The target is a LysR family transcriptional regulator from Streptococcus.

Target sequence: MLNLQHLEQLIVFSQEGTLSKAAEVLLISQPSLTRNMQMLEDELGVTLFERRKNKLSFTETGHQTVKLTQKFLKQKQKFLDDVQHFALKENYFWWC

Starting nanobody sequence: QVQLVESGGGMVQPGGSLRLSCAASGFTIYRSTMSWVRRAPGKGPEWVSTISDLIAITDYADSVKGRFTISRDNAKNTLYLQMNSLKPEDTALYYCAKGAKDGRLIFDYWGQGTQVTVSS

Folding the sequences together gives this model.
Amino acid sequence: MLNLQHLEQLIVFSQEGTLSKAAEVLLISQPSLTRNMQMLEDELGVTLFERRKNKLSFTETGHQTVKLTQKFLKQKQKFLDDVQHFALKENYFWWC
Amino acid sequence: QVQLVESGGGMVQPGGSLRLSCAASGFTIYRSTMSWVRRAPGKGPEWVSTISDLIAITDYADSVKGRFTISRDNAKNTLYLQMNSLKPEDTALYYCAKGAKDGRLIFDYWGQGTQVTVSS
């Protein structure tokens, strides 16, 4: 079952360049992030990463998946914005 | 305690540019959805732009799209709004707002605002 948090972590990994830096930004351990990225591969049924000696890098599928994920997460944000805009048609703000 | 302090407003001619800044303290800016909201004289608040948390997805109101750019500097814990091709209709008090949830209309904190005036 696809986990949206794993998709967000994929984007942070792609932005930071290393699992170490991405884990720091995400405030999780690097072993947890590695496990989550392996789980994401299982959830999608594809291979996103390749291990080359001492580093993890994206496969061709991995690079395309990052692009697709960015599009998907933008649509998710638009969905949330539209729901909130419709519910709050007068455009007011909460104080506190 | 969360604080947001806007700056960079001023008077500018139509077609001009301004860059607004929002210095954040009490939280880490890239871990929250951050927005710019403006209030023109005699009008209610209008959402201008949003940058999502960790993944930095940006979005803009149609009225400013192509002219305004939201960005942040995580090291300085500061949000920016680059405003180009300014119009008299952009005259407003501009607020930086911290999101409580995903989405652009649910805010738990904002600053005092910085005035932008676009006139001849």
């Amino acid at each position: 079952m696809l986990n949206l948090q794993h998709l967000e972590q994929l984007i942070v990994f792609s932005q930071e360049g290393t699992l170490s830096k991405a884990a720091e930004v995400l405030l999780i351990s690097q072993p947890s992030l590695t496990r989550n990225m392996q789980m994401l591969e299982d959830e999608l049924g594809v291979t996103l990463f390749e291990r080359r000696k001492n580093k993890l890098s994206f496969t061709e599928t991995g690079h395309q998946t990052v692009k697709l994920t960015q599009k998907f997460l933008k649509q998710k944000q638009k969905f949330l914005d539209d729901v909130q805009h419709f519910a709050l048609k007068e455009n007011y703000f909460w104080w506190c | 305690q969360v604080q947001l302090v806007e700056s960079g407003g001023g008077m500018v001619q139509p077609g001009g540019s301004l860059r607004l800044s929002c210095a954040a303290s009490g939280f880490t800016i890239y871990r929250s959805t951050m927005s710019w909201v403006r209030r023109a004289p005699g009008k209610g608040p209008e959402w201008v732009s949003t940058i999502s948390d960790l993944i930095a997805i940006t979005d803009y109101a149609d009225s400013v799209k192509g002219r305004f750019t939201i960005s942040r500097d995580n090291a300085k814990n500061t949000l920016y709004l680059q405003m180009n091709s300014l119009k008299p209709e952009d005259t407003a008090l501009y607020y930086c707002a911290k999101g409580a949830k995903d989405g652009r209309l649910i805010f738990d904190y904002w600053g005092q605002g910085t005035q932008v005036t676009v006139s001849s």

Every structure and outcome here is a computational prediction, and none has been tested in the lab.

## Round 1: What does S52H/G103E do?

The pair scores about level with the starting design and is not kept. It puts a histidine ring in the binder's CDR2 and a negative charge in CDR3 (numbering is sequential along each chain). Neither design is placed reliably on the target, so there are no contacts to compare.

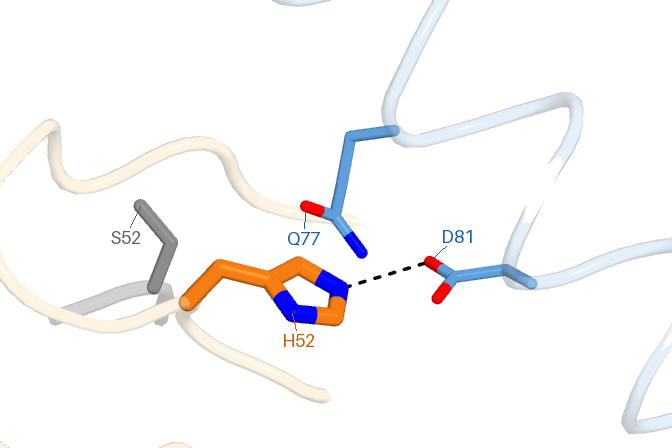
S52H near target Q77 and D81, with the old side chain in gray, the new one in orange and target residues in blue. The close-ups each come from a single predicted structure, whose polar contacts are dashed; the text counts only contacts that most of the models share.

## Round 2: How does L54W/Y109M fare?

It scores below the start. A CDR2 leucine grows into tryptophan, while a CDR3 tyrosine becomes a flexible methionine. The binder's position stays uncertain, so contacts cannot explain the drop.

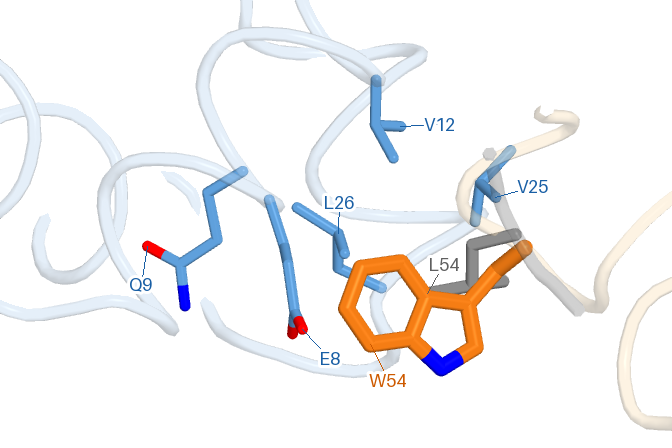
L54W with target E8, Q9, V12, V25 and L26.

## Round 3: What about L54W alone?

Alone, L54W also scores below the start. The tryptophan is therefore unfavorable even with the binder's Y109 intact. Its bulk may be the problem, though there is no dependable interface to confirm that.

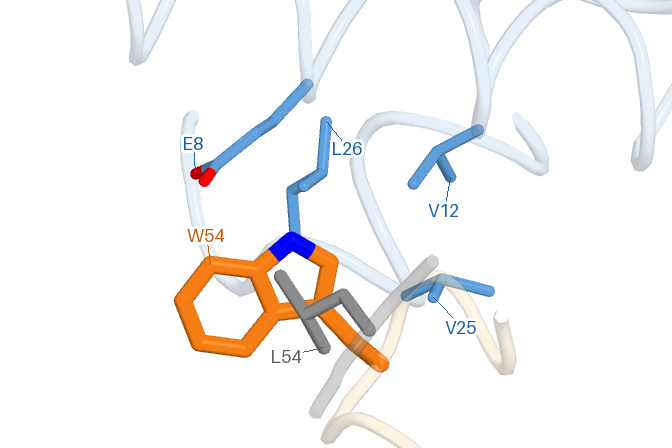
L54W with target E8, V12, V25 and L26.

## Round 4: What happens with I106Y?

I106Y scores roughly the same as the start and is set aside. Trading a branched hydrocarbon for an aromatic ring with a hydroxyl in CDR3 leaves the binder's placement unresolved.

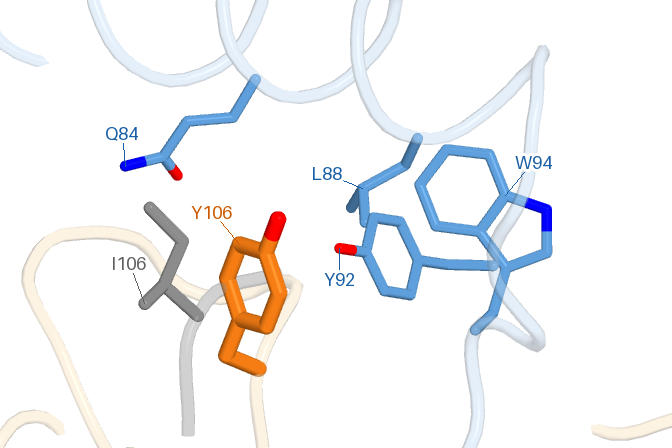
I106Y alongside target Q84, L88, Y92 and W94.

## Round 5: How does I55W compare?

This substitution scores below the start. Like its CDR2 neighbor, position 55 fares worse with a broad indole ring than with an aliphatic side chain. No trustworthy contacts show why.

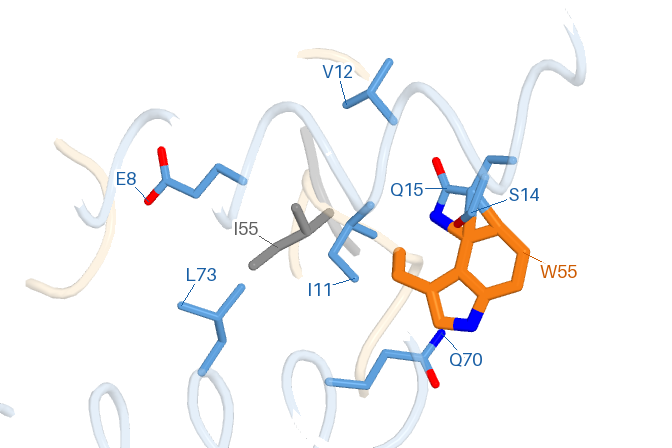
I55W among target residues including E8, I11, Q15 and L73.

## Round 6: What does D102N change?

D102N leaves the design about even with the start. Asparagine removes a negative charge from CDR3 while keeping nearly the same shape, and the binder still has no settled site.

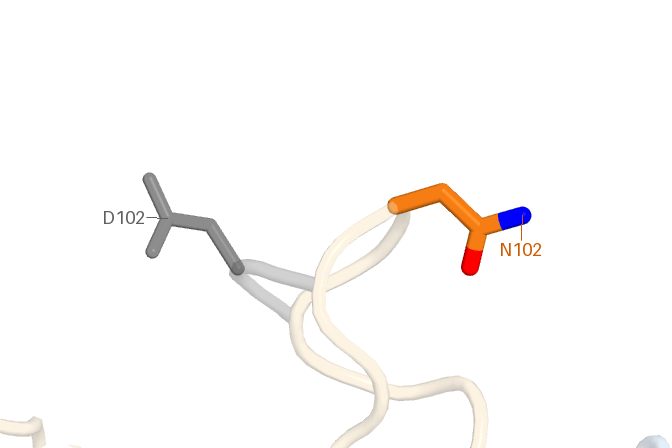
D102N, with the old binder laid onto the new pose and no target residue close enough to draw.

## Round 7: And D102N/I106L together?

Together they score about the same as the start. Adding a shift in side-chain branching to the charge removal in CDR3 yields no convincing complex, and neither substitution is kept.

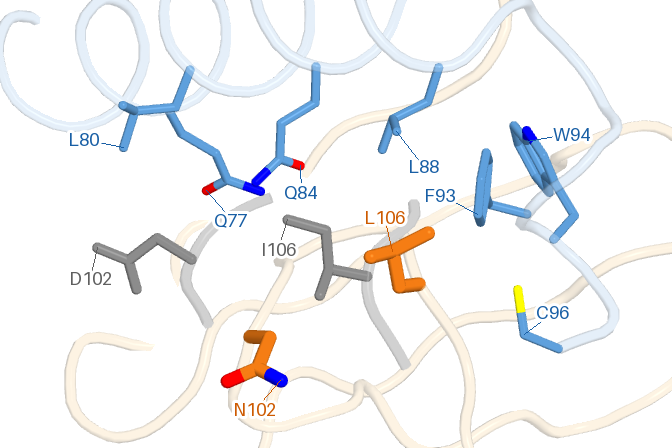
D102N/I106L with target residues including L80, Q84, L88 and F93.

## Round 8: Where does I57Q land?

I57Q scores below the start, which remains the best design so far. A polar amide replaces a hydrophobic CDR2 side chain. The position may prefer a nonpolar residue, but the docking is too uncertain to tell.

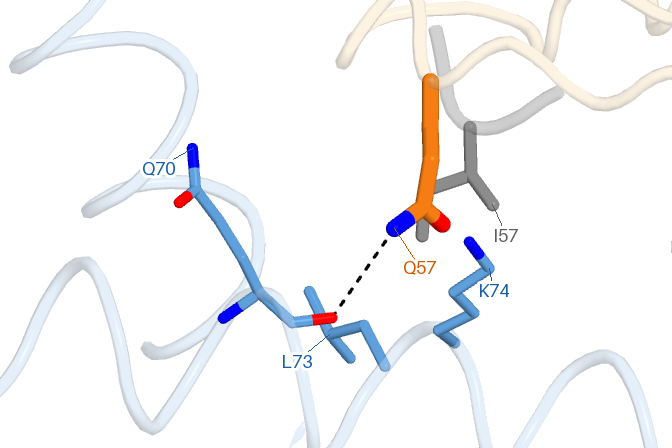
I57Q beside target Q70, L73 and K74.

## Round 9: What comes of G99Y?

G99Y scores far above the start and becomes the best design so far. The binder now takes up a credible position, with its new CDR3 tyrosine hydrogen bonding to D81 on a target helix.

Glycine has no side chain to offer, whereas tyrosine holds a hydroxyl at the end of a rigid ring, well suited to reaching a carboxylate. Losing glycine may also stiffen the loop. Either effect could help, and this single substitution accounts for the gain.

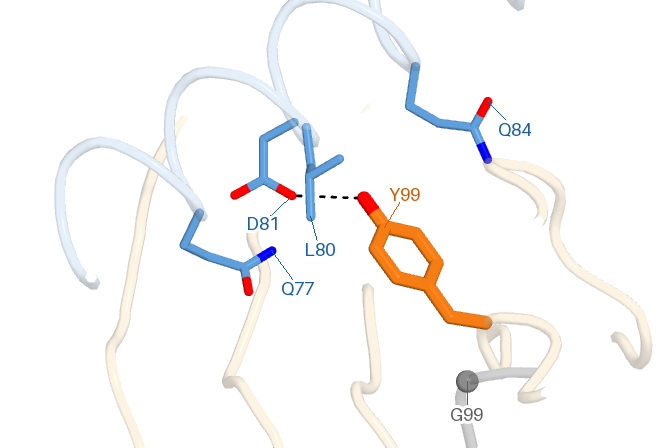
G99Y with target Q77, L80, D81 and Q84.

## Round 10: How does I106Y/F107L do?

The pair scores above the G99Y design, and both substitutions carry forward. In CDR3, Y106 only grazes target Q84, as the isoleucine did, and L107 rests against Q84 as the phenylalanine did. Nearby, binder L105 loses its contact with target V83.

These contacts do not explain the gain. The smaller leucine may fit the helix more comfortably, but its effect cannot be separated from the tyrosine's.

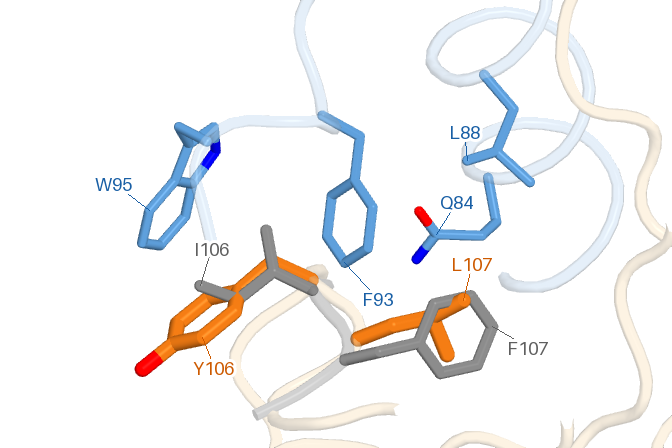
I106Y/F107L with target Q84, L88, F93 and W95.

## Round 11: What is the effect of R31Y/D53S?

R31Y/D53S scores above the best design so far and takes its place. In CDR1, Y31 preserves the arginine's hydrogen bond to the backbone of target V25 and its contact with target L27. In CDR2, S53 brushes target E8, where the aspartate had no consistent partner. Binder Y30 also gains contact with target V25, and binder I55 with E8.

Removing a negative charge near E8 plausibly lets the loops settle closer, although the tyrosine could contribute too.

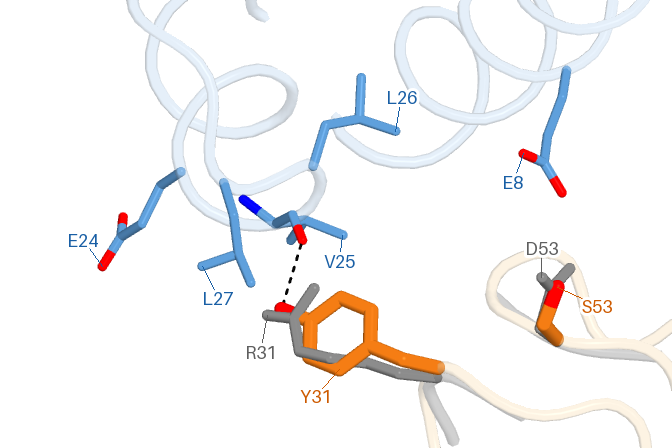
R31Y/D53S with target E8, E24, V25, L26 and L27.

## Round 12: What happens with I55L/D59F?

This CDR2 pair scores far below the best design so far. Beforehand, binder I55 nestles against target E8, I11 and Q15, while binder D59 lies along target K78, close to the like charge of target D81. Afterward, the binder has no reliable placement.

Phenylalanine removes a possible repulsion from D81 but also a possible attraction to K78, and leucine alters the shape at 55. Either substitution could be responsible.

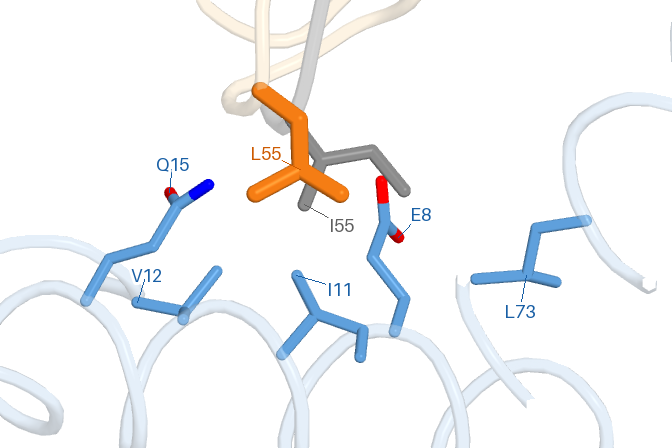
I55L with target E8, I11, V12, Q15 and L73.

## Round 13: How does I55Y/L107F compare?

It scores far below the best design so far. Binder Y55 still meets target E8 and I11, reaches target L73, and hydrogen bonds to E8 and, through its own backbone, to target Q15. The restored F107 touches target Q84 but lacks the backbone hydrogen bond that binder L107 now makes there.

The larger rings may shift the loops out of their preferred fit. Whatever the cause, new hydrogen bonds do not guarantee a better design.

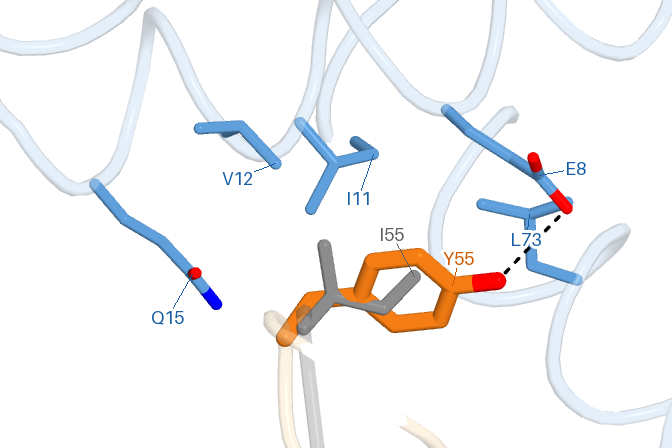
I55Y with target E8, I11, V12, Q15 and L73.

## Round 14: What does Y30M/D59Q do?

The result scores below the best design so far. In CDR1, M30 keeps the tyrosine's contact with target V25. In CDR2, Q59 stays against target K78, adds target K74 and Q77, and hydrogen bonds to the K74 backbone. Binder I55 also reaches target L73.

With the like charge near target D81 gone, the contacts look favorable and do not account for the decline. Perhaps the ring at 30 or the charge beside K78 matters more.

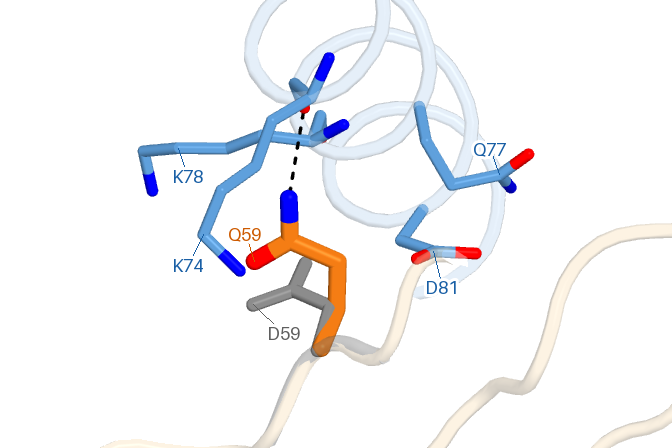
D59Q with target K74, Q77, K78 and D81.

## Round 15: Where does S53Y/L105Q land?

S53Y/L105Q scores below the best design so far. Binder Y53 turns a glancing contact with target E8 into a hydrogen bond. In CDR3, Q105 remains against target L80 but loses the leucine's backbone hydrogen bond to target Q84. Binder I55 also parts from E8, and framework W110 from target L88.

A polar amide is probably a poorer partner for L80, and the tyrosine may crowd I55, though neither is tested alone.

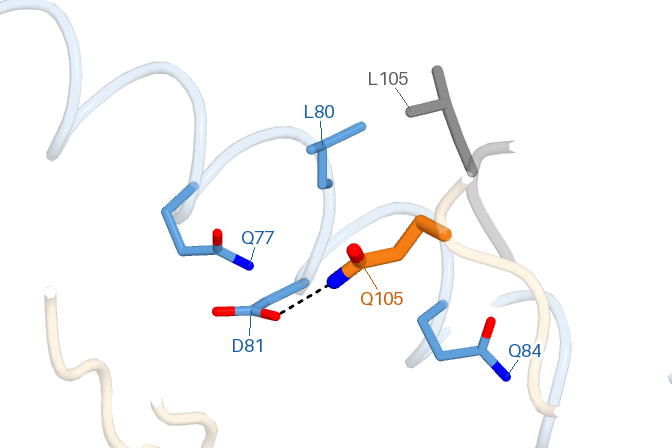
L105Q with target Q77, L80, D81 and Q84.

## Round 16: How does Y31A/T50R fare?

It scores far below the best design so far, and the complex becomes uncertain. Alanine removes the CDR1 side chain at the spot that engages target V25 and L27. In CDR2, arginine replaces a compact threonine that sits against target Q77 and D81 and hydrogen bonds to the latter.

Arginine's charge complements D81, but its length may not fit. The loss at 31 could equally be to blame.

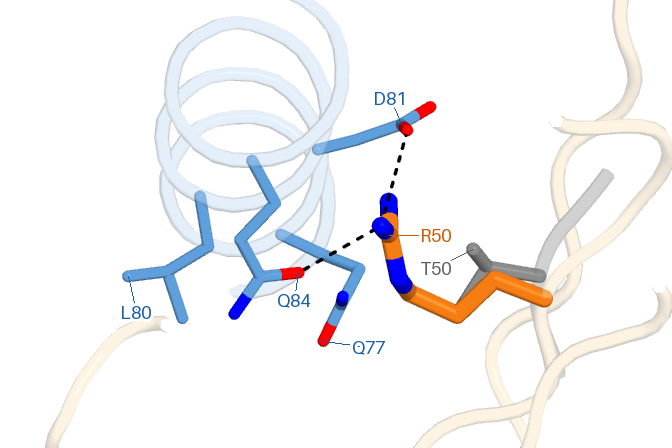
T50R with target Q77, L80, D81 and Q84.

## Round 17: What comes of S53I/L107M?

This pair scores far below the best design so far and leaves no dependable interface. Isoleucine puts hydrophobic bulk where binder S53 skims the charged target E8. Methionine puts a longer, floppier chain where binder L107 leans on target Q84 and bonds to it through the backbone. Either might disturb the fit.

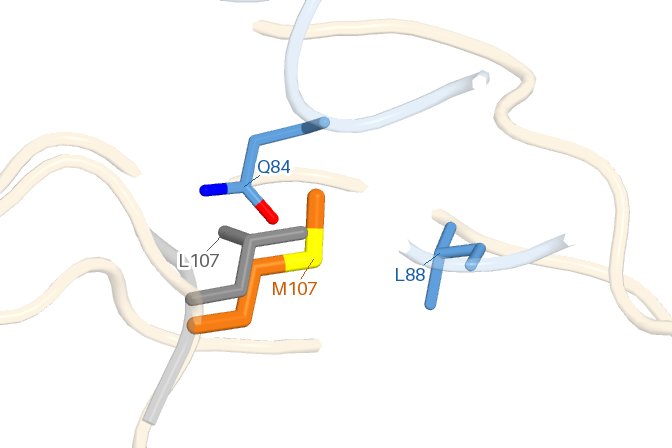
L107M beside target Q84 and L88.

## Round 18: What about T50L/S52K?

T50L/S52K scores far below the best design so far, with the binder's position again in doubt. Leucine lacks the hydroxyl that binder T50 can offer target D81, and a long, charged lysine replaces a serine that only just reaches target Q77. Both add bulk to CDR2 where the helix may leave little room.

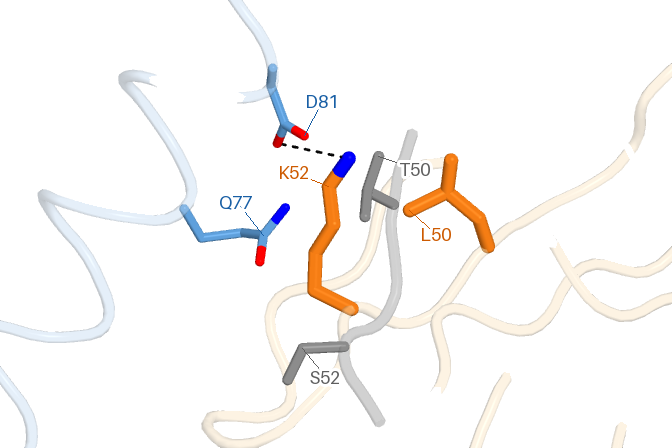
T50L/S52K with target Q77 and D81.

## Round 19: How does Y31A/T50Y do?

It scores far below the best design so far and has no clear docking position. Tyrosine retains a hydroxyl at 50, but probably holds it too far out to mimic threonine's bond to target D81. Because Y31A again strips the ring beside target L27, the two effects cannot be untangled.

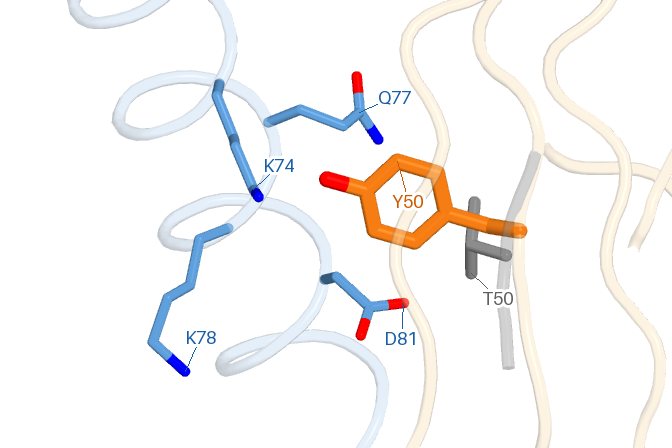
T50Y with target K74, Q77, K78 and D81.

## What does this target want from a binder?

The best design overall comes from round 11. It carries R31Y/D53S/G99Y/I106Y/F107L and scores far above the start, with a moderately confident predicted interface.

Final sequence: QVQLVESGGGMVQPGGSLRLSCAASGFTIYYSTMSWVRRAPGKGPEWVSTISSLIAITDYADSVKGRFTISRDNAKNTLYLQMNSLKPEDTALYYCAKYAKDGRLYLDYWGQGTQVTVSS

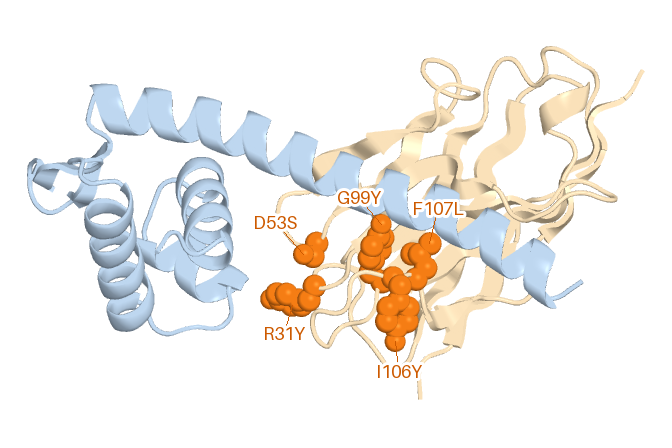
The final complex, with the target in pale blue, the binder in pale orange and side chains that differ from the start as orange spheres.

The predictions favor a binder that hydrogen bonds to target D81 and Q84. Tyrosine at binder position 99 has the clearest support, sharing D81 with the binder's small, polar T50. Leucines at 105 and 107 cover target L80 and Q84 while their backbones bond to Q84.

Around that center, the favored side chains are mostly aromatic or aliphatic. Binder Y30 and Y31 cover target V25 and L27, with Y31 bonding to the V25 backbone. In CDR2, L54 meets target E8, I55 meets target E8, I11 and Q15, and I57 lies across target L73, K74 and Q77. The backbone of binder T58 bonds to K74, and binder D59 flanks target K78. The framework contributes too, with V37, P45 and W110 around target L88, P45 against target Y92, and W47 against target D81 and H85.

The predictions argue for keeping binder positions 50 and 53 small and polar and for retaining the CDR1 tyrosines, although that evidence comes from paired substitutions. Tryptophan at 54 or 55 and glutamine at 57 are each disfavored in the starting design. Be wary, too, of trading away the backbone bonds to Q84: both variants that lose one while gaining hydrogen bonds elsewhere score below the design that keeps them.